# A minibinder for a clostridial DUF3793 protein

The target is a DUF3793 family protein from Clostridia, and the sequence used here may be one domain of it.

Target: MLEKTLVEHGSPTLARLKLGSLMNVFHKGSDALKEEVRRLNRMLAPKGLVLTVLRMDGRRALLYLFRCAHLRQKLRCPLVQGFLREYGYEGFSVASALKTLRSRVELGGEFPHEIGVFLDYPLSDIQDFIRHGGRNCRMCGVWKVYSNEADAARTFSRYKKCKDVYTRLYREGCPLAKLTVATGAA

The site combines helices, strands and loops. It includes a helical stretch from K34 to P46, strand residues between L49 and F66, helical residues from C68 to R102, and the end of the chain.

Starting binder, 88 residues: MDIEEILKELAKTGDEGDFDAILLKFALAAAKKAKTKKELEEVLEQYLEVFIVNHLAFGSKDYKKAKKLFIKGLKEIEKDWDKKKKDD

The predicted pose of the binder on its target:
């Protein structure tokens, strides 16, 4: 059930703590998955979130849950744009960037490490991860940390607490809509 | 074409038509809550982005027709909002 997956793996994005979350799921067929994504987007879209499919094969799908306004703001940053151009990104509207990311994910080979931008990872840690080939990180959690370990530890703790609380509330019957913070909420 | 006609035509545009119509209805409801032109423009941009991203994921054959109608719908929402602000 996709709702449970969103709560367990997307709760920081549902709680407005991060701009996007990535989820790998099993599915029972392309049509069933598409209908479930459409159903969830009826609830998500008015709150400024979108669930989209980055890759799908006969058994698994890679889903991306994100906040449109926050991703748009991230993609307007010149440092982010310069970094993404190194990987073939040419347009920086939300739609253009996601089209390129989809292509990067679907074409096999090495997984696109620049995806960390879409997951709200610090740009410097993404760049350091790539430079070091994923080795010699100073801390490992939601992402591999190369600097500012105290800040990263606080973020990992916030995400873990959020996941634990959201999972418990959902299990106790709290509807997903109540767990999903609207982008314009104070 | 008024917003009701656009919604009906949009719903007919293929596999994504019902969802696209629902998105436009959400945009209309959110636009009614917008207090400034800037807030309205942000609402309209948000729903256009959702429309485009959804069609990227599902590869609709009728994407161009649906996009034309959806944009026309957003423009009608803006027109109605402008008219109400002028009449206030």
């Amino acid at each position: 059930m996709l709702e449970k997956t969103l709560v367990e793996h997307g709760s920081p994005t549902l709680a407005r703590l991060k701009l996007g979350s990535l989820m790998n799921v099993f599915h029972k067929g392309s049509d069933a998955l598409k209908e479930e994504v459409r159903r969830l987007n009826r609830m998500l879209a008015p709150k400024g979130l979108v669930l989209t499919v980055l890759r799908m094969d006969g058994r698994r799908a890679l889903l991306y849950l994100f906040r449109c306004a926050h991703l748009r703001q991230k993609l307007r940053c010149p440092l982010v744009q310069g970094f993404l151009r190194e990987y073939g990104y040419e347009g920086f509207s939300v739609a253009s960037a996601l089209k390129t990311l989809r292509s990067r994910v679907e074409l096999g080979g090495e997984f696109p490490h620049e995806i960390g931008v879409f997951l709200d990872y610090p740009l410097s840690d993404i760049q350091d991860f790539i430079r070091h080939g994923g080795r010699n990180c100073r801390m490992c959690g939601v992402w591999k940390v190369y600097s500012n370990e105290a800040d990263a530890a606080r973020t990992f703790s916030r995400y873990k607490k959020c996941k634990d609380v959201y999972t418990r509330l959902y299990r106790e019957g709290c509807p997903l809509a109540k767990l999903t913070v609207a982008t314009g909420a104070a | 074409m008024d917003i009701e006609e656009i919604l009906k035509e949009l719903a007919k545009t293929g596999d994504e038509g019902d969802f696209d119509a629902i998105l436009l209805k959400f945009a209309l409801a959110a636009a009614k809550k917008a207090k400034t032109k800037k807030e309205l423009e942000e609402v309209l941009e948000q729903y256009l982005e959702v429309f485009i991203v959804n069609h990227l994921a599902f590869g609709s054959k009728d994407y161009k027709k649906a996009k034309k109608l959806f944009i026309k719908g957003l423009k009608e929402i803006e027109k109605d909002w402008d008219k109400k602000k002028k009449d206030d």

All structures and outcomes below are computed, and none is a laboratory measurement. Each variant is made from the working design, the best so far, and compared with it. Substitutions are always in the binder. The starting binder has no reliable predicted position on the target, so its residues have no contacts to report.

## The binder's helices and connecting loops

The first variant combines E16K and F26Y in helix 2, reversing a charge and adding a hydroxyl to a ring. The predicted consequence is weaker binding. The position on the target remains uncertain, so contacts cannot explain the result.

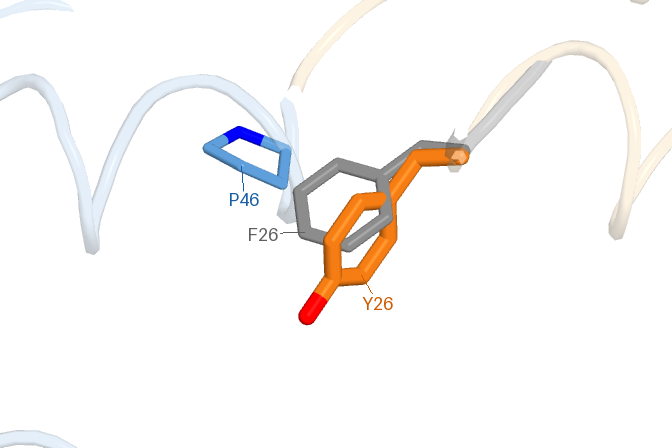
F26Y near target P46, with the old binder overlaid on the new pose, the old side chain gray, the new one orange and target residues blue. Here and below, any dashes link polar atoms that lie close in one sampled model; the discussion ignores those that don't recur across predictions.

A57L enlarges a side chain in helix 3, and F58Y adds a hydroxyl in the following loop. In the model, the pair seems to hurt binding. No dependable interface emerges, and the two effects cannot be separated.

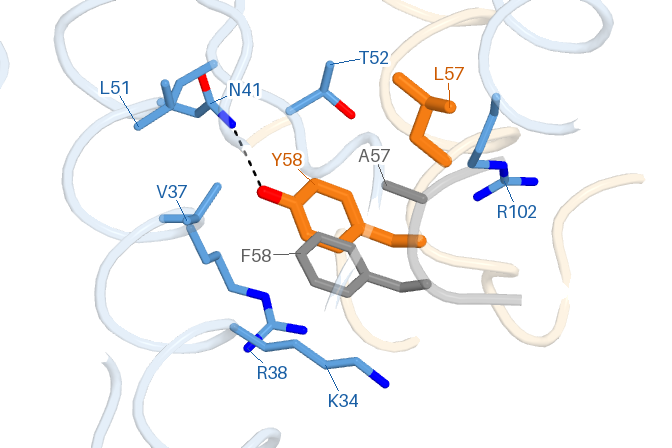
F58Y and A57L with target K34, V37, R38, N41, L51, T52 and R102.

Y63F removes a hydroxyl in helix 4. Carrying it, the binder is predicted to bind less well than the working design. Its placement is still unresolved, leaving the cause open.

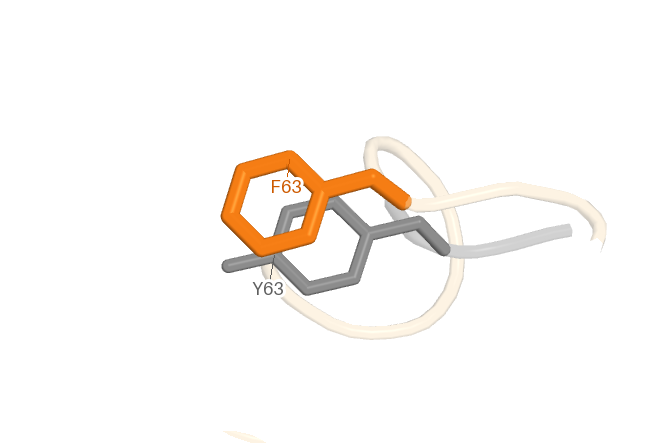
Y63F, with no target residue close enough to draw.

D15L replaces a loop acid with a hydrophobic residue, while F19P puts proline into helix 2. This variant lowers predicted affinity and also lacks a settled pose. Proline may disturb the helix, but neither change is tested alone.

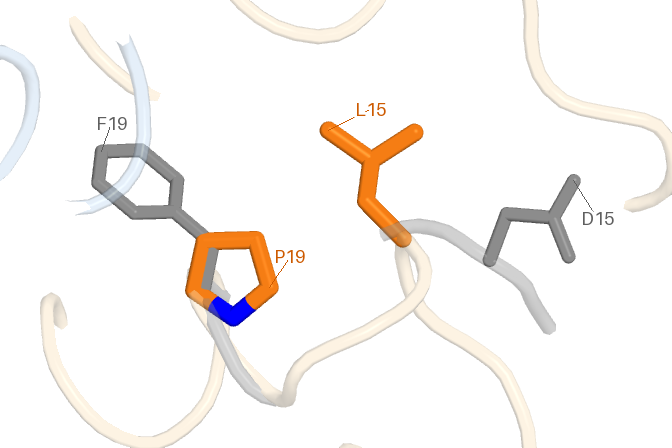
F19P and D15L, with the old binder overlaid on the new pose and no target residue within drawing range.

F19Q swaps the same helix 2 ring for an amide, and E49P puts proline into helix 3. With these, the modelled hold on the target loosens. There are again no trustworthy contacts; a lost ring and a strained helix are both possible causes.

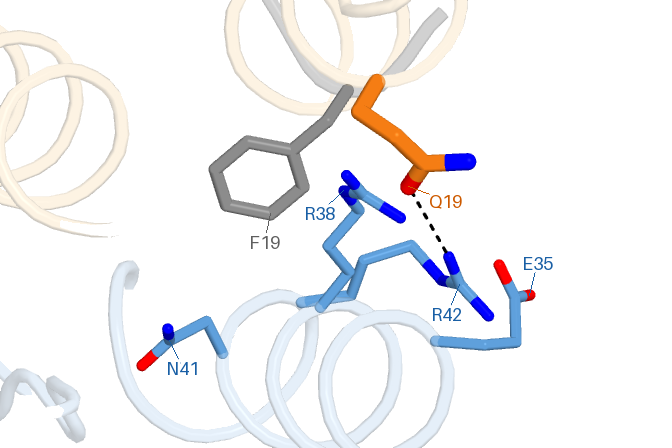
F19Q with target E35, R38, N41 and R42.

## Helix 2, helix 3 and the loop at position 58

I22D replaces a hydrophobic side chain in helix 2 with a short acid. As a result, predicted affinity increases greatly. The binder now takes a defined position, with D22 forming a salt bridge to target R42. Isoleucine cannot pair with that charge, so the carboxylate probably helps fix helix 2 in place. I22D enters the working design.

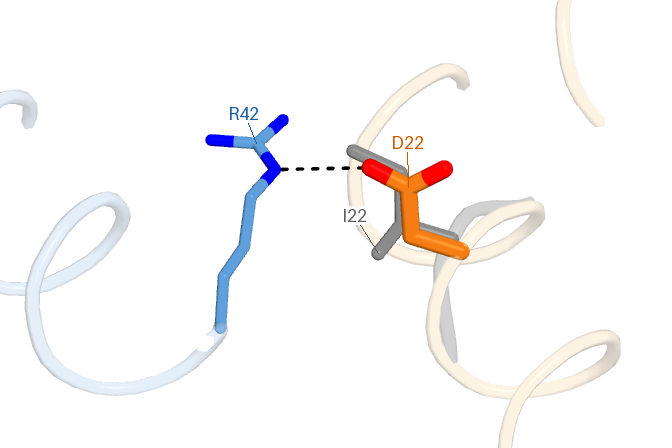
I22D with target R42.

L23A trims a helix 2 residue that grazes target A45. It comes with F58N, which replaces a loop ring lying against target K34, V37 and V53. The predicted consequence is much weaker binding, and the defined pose disappears. Asparagine is a poor substitute for phenylalanine against two valines, although L23 may also matter by supporting the binder's fold.

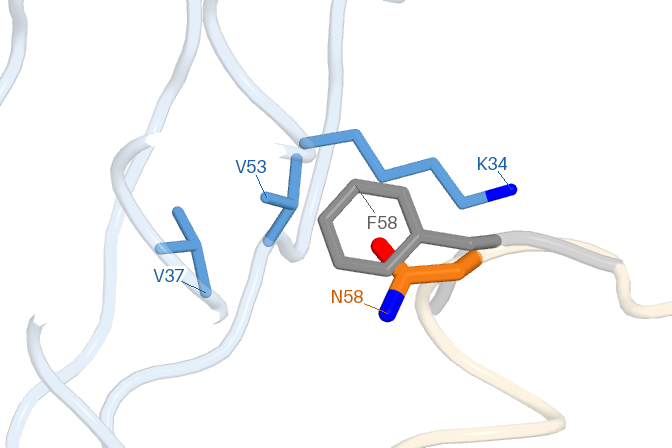
F58N overlaid on the earlier design's pose, with target K34, V37 and V53.

L40M and E49D both lie in helix 3. L40 makes no persistent contact, while E49 pairs with target R72 and rests against target V94. Together they seem to help binding in the prediction. M40 likewise has no lasting contact, and D49 keeps V94 but loses the salt bridge. Elsewhere, binder Q46 gains target C68, and binder V53 leaves target F66. Helix 3 may be settling differently, but these contacts do not clearly explain the gain. Both substitutions are carried forward.

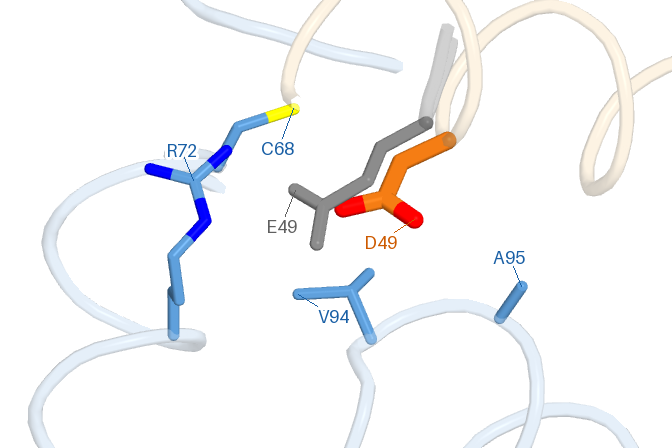
E49D with target C68, R72, V94 and A95.

F19W enlarges a ring that lies across target R38, N41 and R42. F58V shrinks the one against target K34, V37 and V53. Carrying both, the binder is expected to bind far less well, and its placement becomes uncertain. Tryptophan may crowd the target helix, or valine may leave the hydrophobic patch poorly covered.

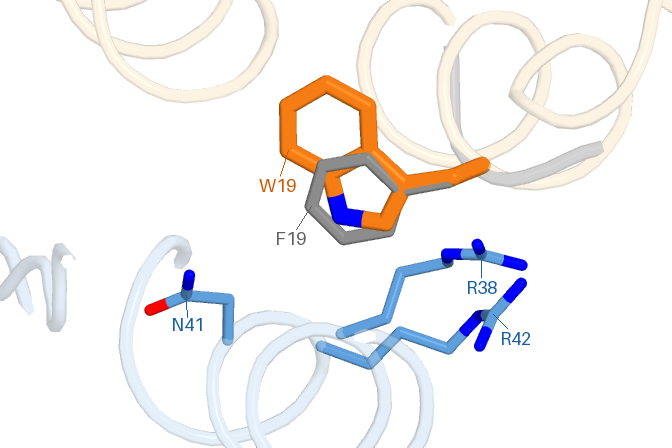
F19W overlaid on the earlier design's pose, with target R38, N41 and R42.

E16D shortens a helix 2 acid that rests against target K34 and forms salt bridges with it and target R38. The substitution sharply reduces predicted affinity, and the model no longer settles on a pose. Since the charge is preserved, reach or aspartate's lower helix propensity may matter in this particular design, but there are no contacts to confirm either.

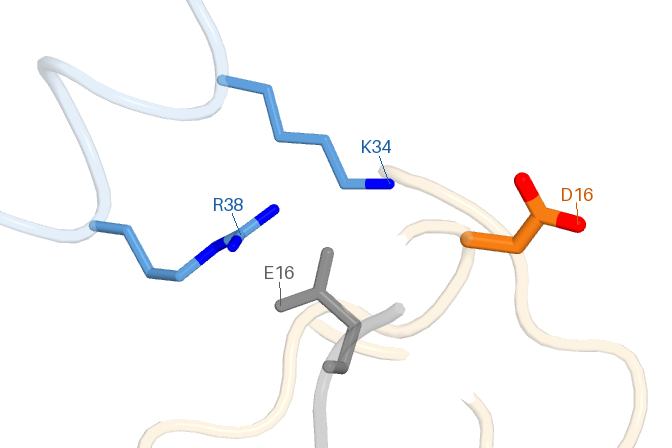
E16D overlaid on the earlier design's pose, with target K34 and R38.

## Helix 3 and the target's strands

Y47I replaces a residue that brushes target A45 and P46. A57W enlarges one whose backbone hydrogen-bonds to target R102. With these, the modelled hold loosens greatly. I47 has no lasting contact, and W57 lies against target V53 and M56 without the hydrogen bond. Binder V50 gains target A45, and binder V53 trades target A95 for F66. Binder F26 and Q46 lose target R42 and C68, respectively. Such scattered changes suggest a shifted binder, through either added bulk at 57 or the missing ring at 47.

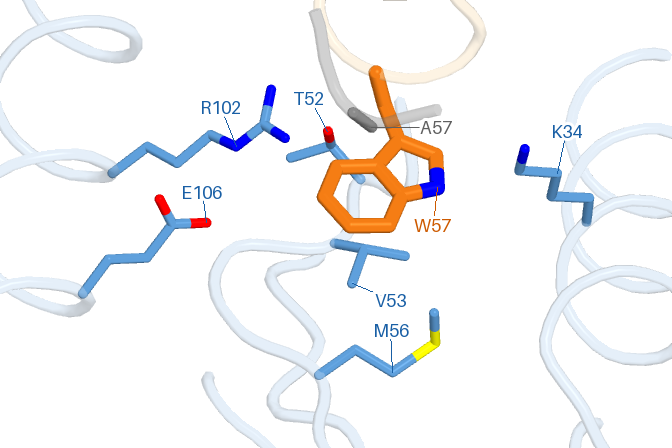
A57W with target K34, T52, V53, M56, R102 and E106.

Q46H and N54H place two histidines in helix 3, where Q46 touches target C68 and N54 has no regular partner. As a result, computed affinity increases. H46 hydrogen-bonds to the backbone of target A45 and fits against target G48, C68 and A186. H54 only skims target V37, R38 and N41. Binder V50 gains target A45, binder A57 gains target V53, and binder V53 exchanges target A95 for F66.

An imidazole offers both a flat packing surface and a hydrogen-bonding group, which seems to suit the recess around position 46. The gain nevertheless belongs to the pair, and both join the working design.

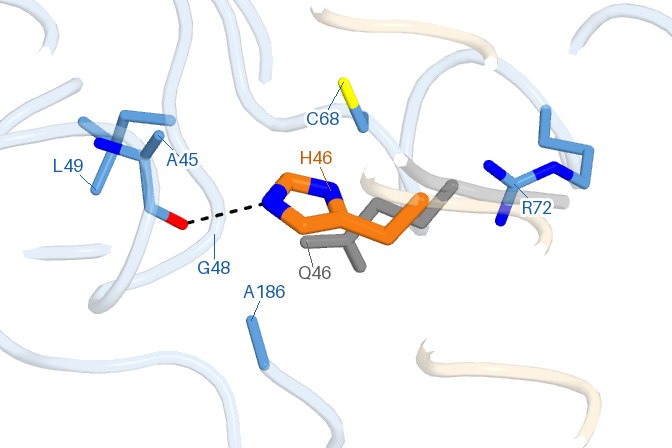
Q46H with target A45, G48, L49, C68, R72 and A186.

## The contacts along the target's R38 to P46 helix

E16T removes an acid that now packs and pairs with target R38. F26E replaces a ring resting on target R42 and P46. The predicted consequence is far weaker binding. T16 touches R38 without a salt bridge, and E26 keeps only P46. Binder D18 pairs with target R42 and binder H54 settles against target R38, while binder H46 loses target A186. The new charge pair apparently cannot make up for the lost acid, the lost ring, or both.

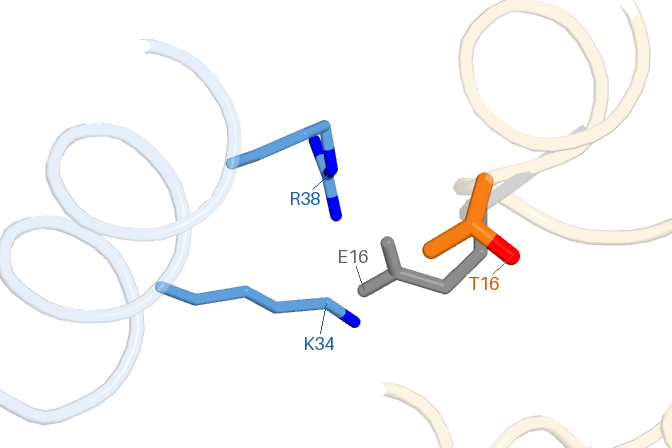
E16T with target K34 and R38.

E16D is tried again, now alongside the two histidines, replacing the glutamate that packs and pairs with target R38. In the model it seems not to matter for binding. D16 forms salt bridges with target K34 and R38, and binder H54 packs against R38. Aspartate can therefore reach these partners, so length alone cannot explain the earlier loss. Perhaps the revised helix 3 makes the pose more tolerant. The working design keeps E16.

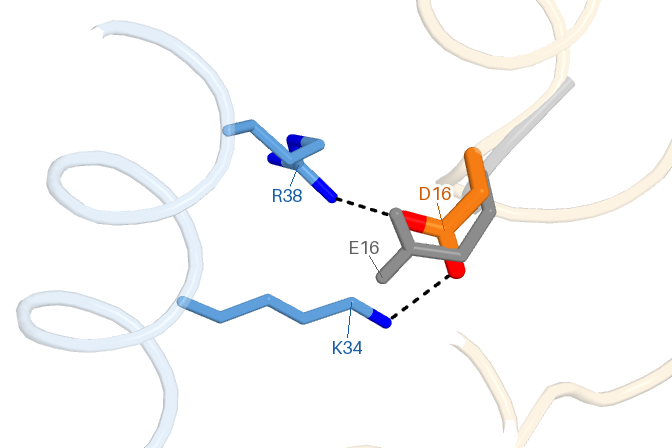
E16D with target K34 and R38.

Y47R replaces a helix 3 ring that now sits against target A45. Carrying it, the binder is predicted to bind far less well. R47 barely reaches target A45 and P46, although binder H54 gains a hydrogen bond to target N41. Tyrosine probably covers this small nonpolar surface better, and a positive charge may be unwelcome on an arginine-rich site.

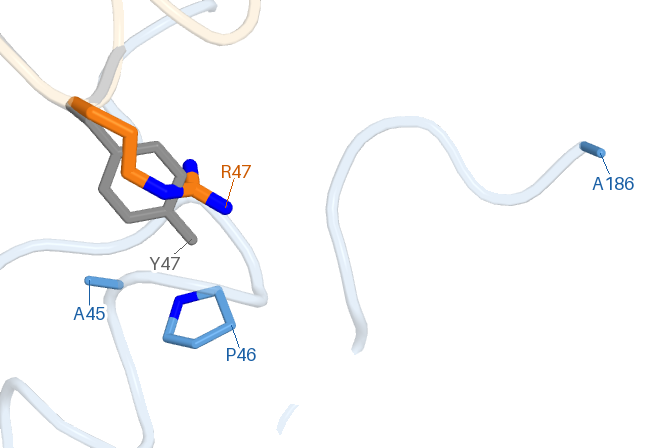
Y47R with target A45, P46 and A186.

## What this target wants

The best design carries I22D, L40M, Q46H, E49D and N54H. It has a confidently modelled interface and far better predicted binding than the start.

Final binder: MDIEEILKELAKTGDEGDFDADLLKFALAAAKKAKTKKEMEEVLEHYLDVFIVHHLAFGSKDYKKAKKLFIKGLKEIEKDWDKKKKDD

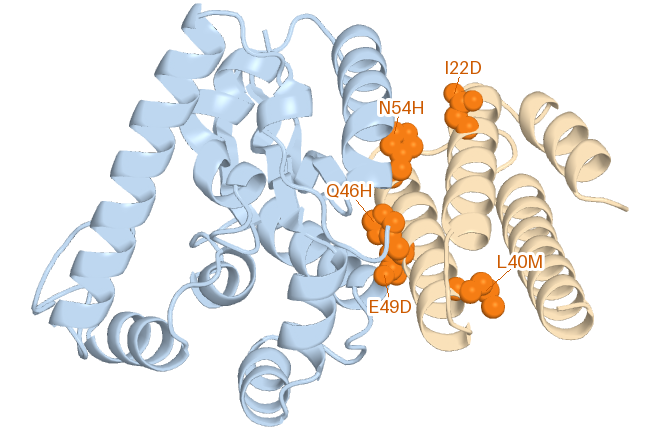
The final complex, with the target pale blue, the binder pale orange and side chains that differ from the start as orange spheres.

The predictions favor acids facing the target's basic residues. The clearest case is binder D22 opposite target R42. Binder E16 pairs with target R38, and aspartate serves there only in the later design. Binder E45 pairs with target R72 and R76, and in the final model D49 also reaches R72.

They also favor keeping the aromatic rings: F19 across target R38, N41 and R42, F26 on target R42 and P46, Y47 on target A45, and F58 on target K34, V37 and V53. Only Y47 is replaced alone, so the evidence for the others is less direct.

Along helix 3, the favored design has histidine at 46 against the target backbone, accompanied by H54, and a hydrophobic face. Binder V50, I52, V53, L56 and A57 cover target A45, V50, T52, V53, F66, A95, L98 and K99, with the L56 backbone hydrogen-bonding to target R102. Of these five, only A57 is varied.

The predictions argue against arginine at 47 and, from combined substitutions, against helical prolines, bulk at 57, losing the acid at 16 and replacing the interface phenylalanines.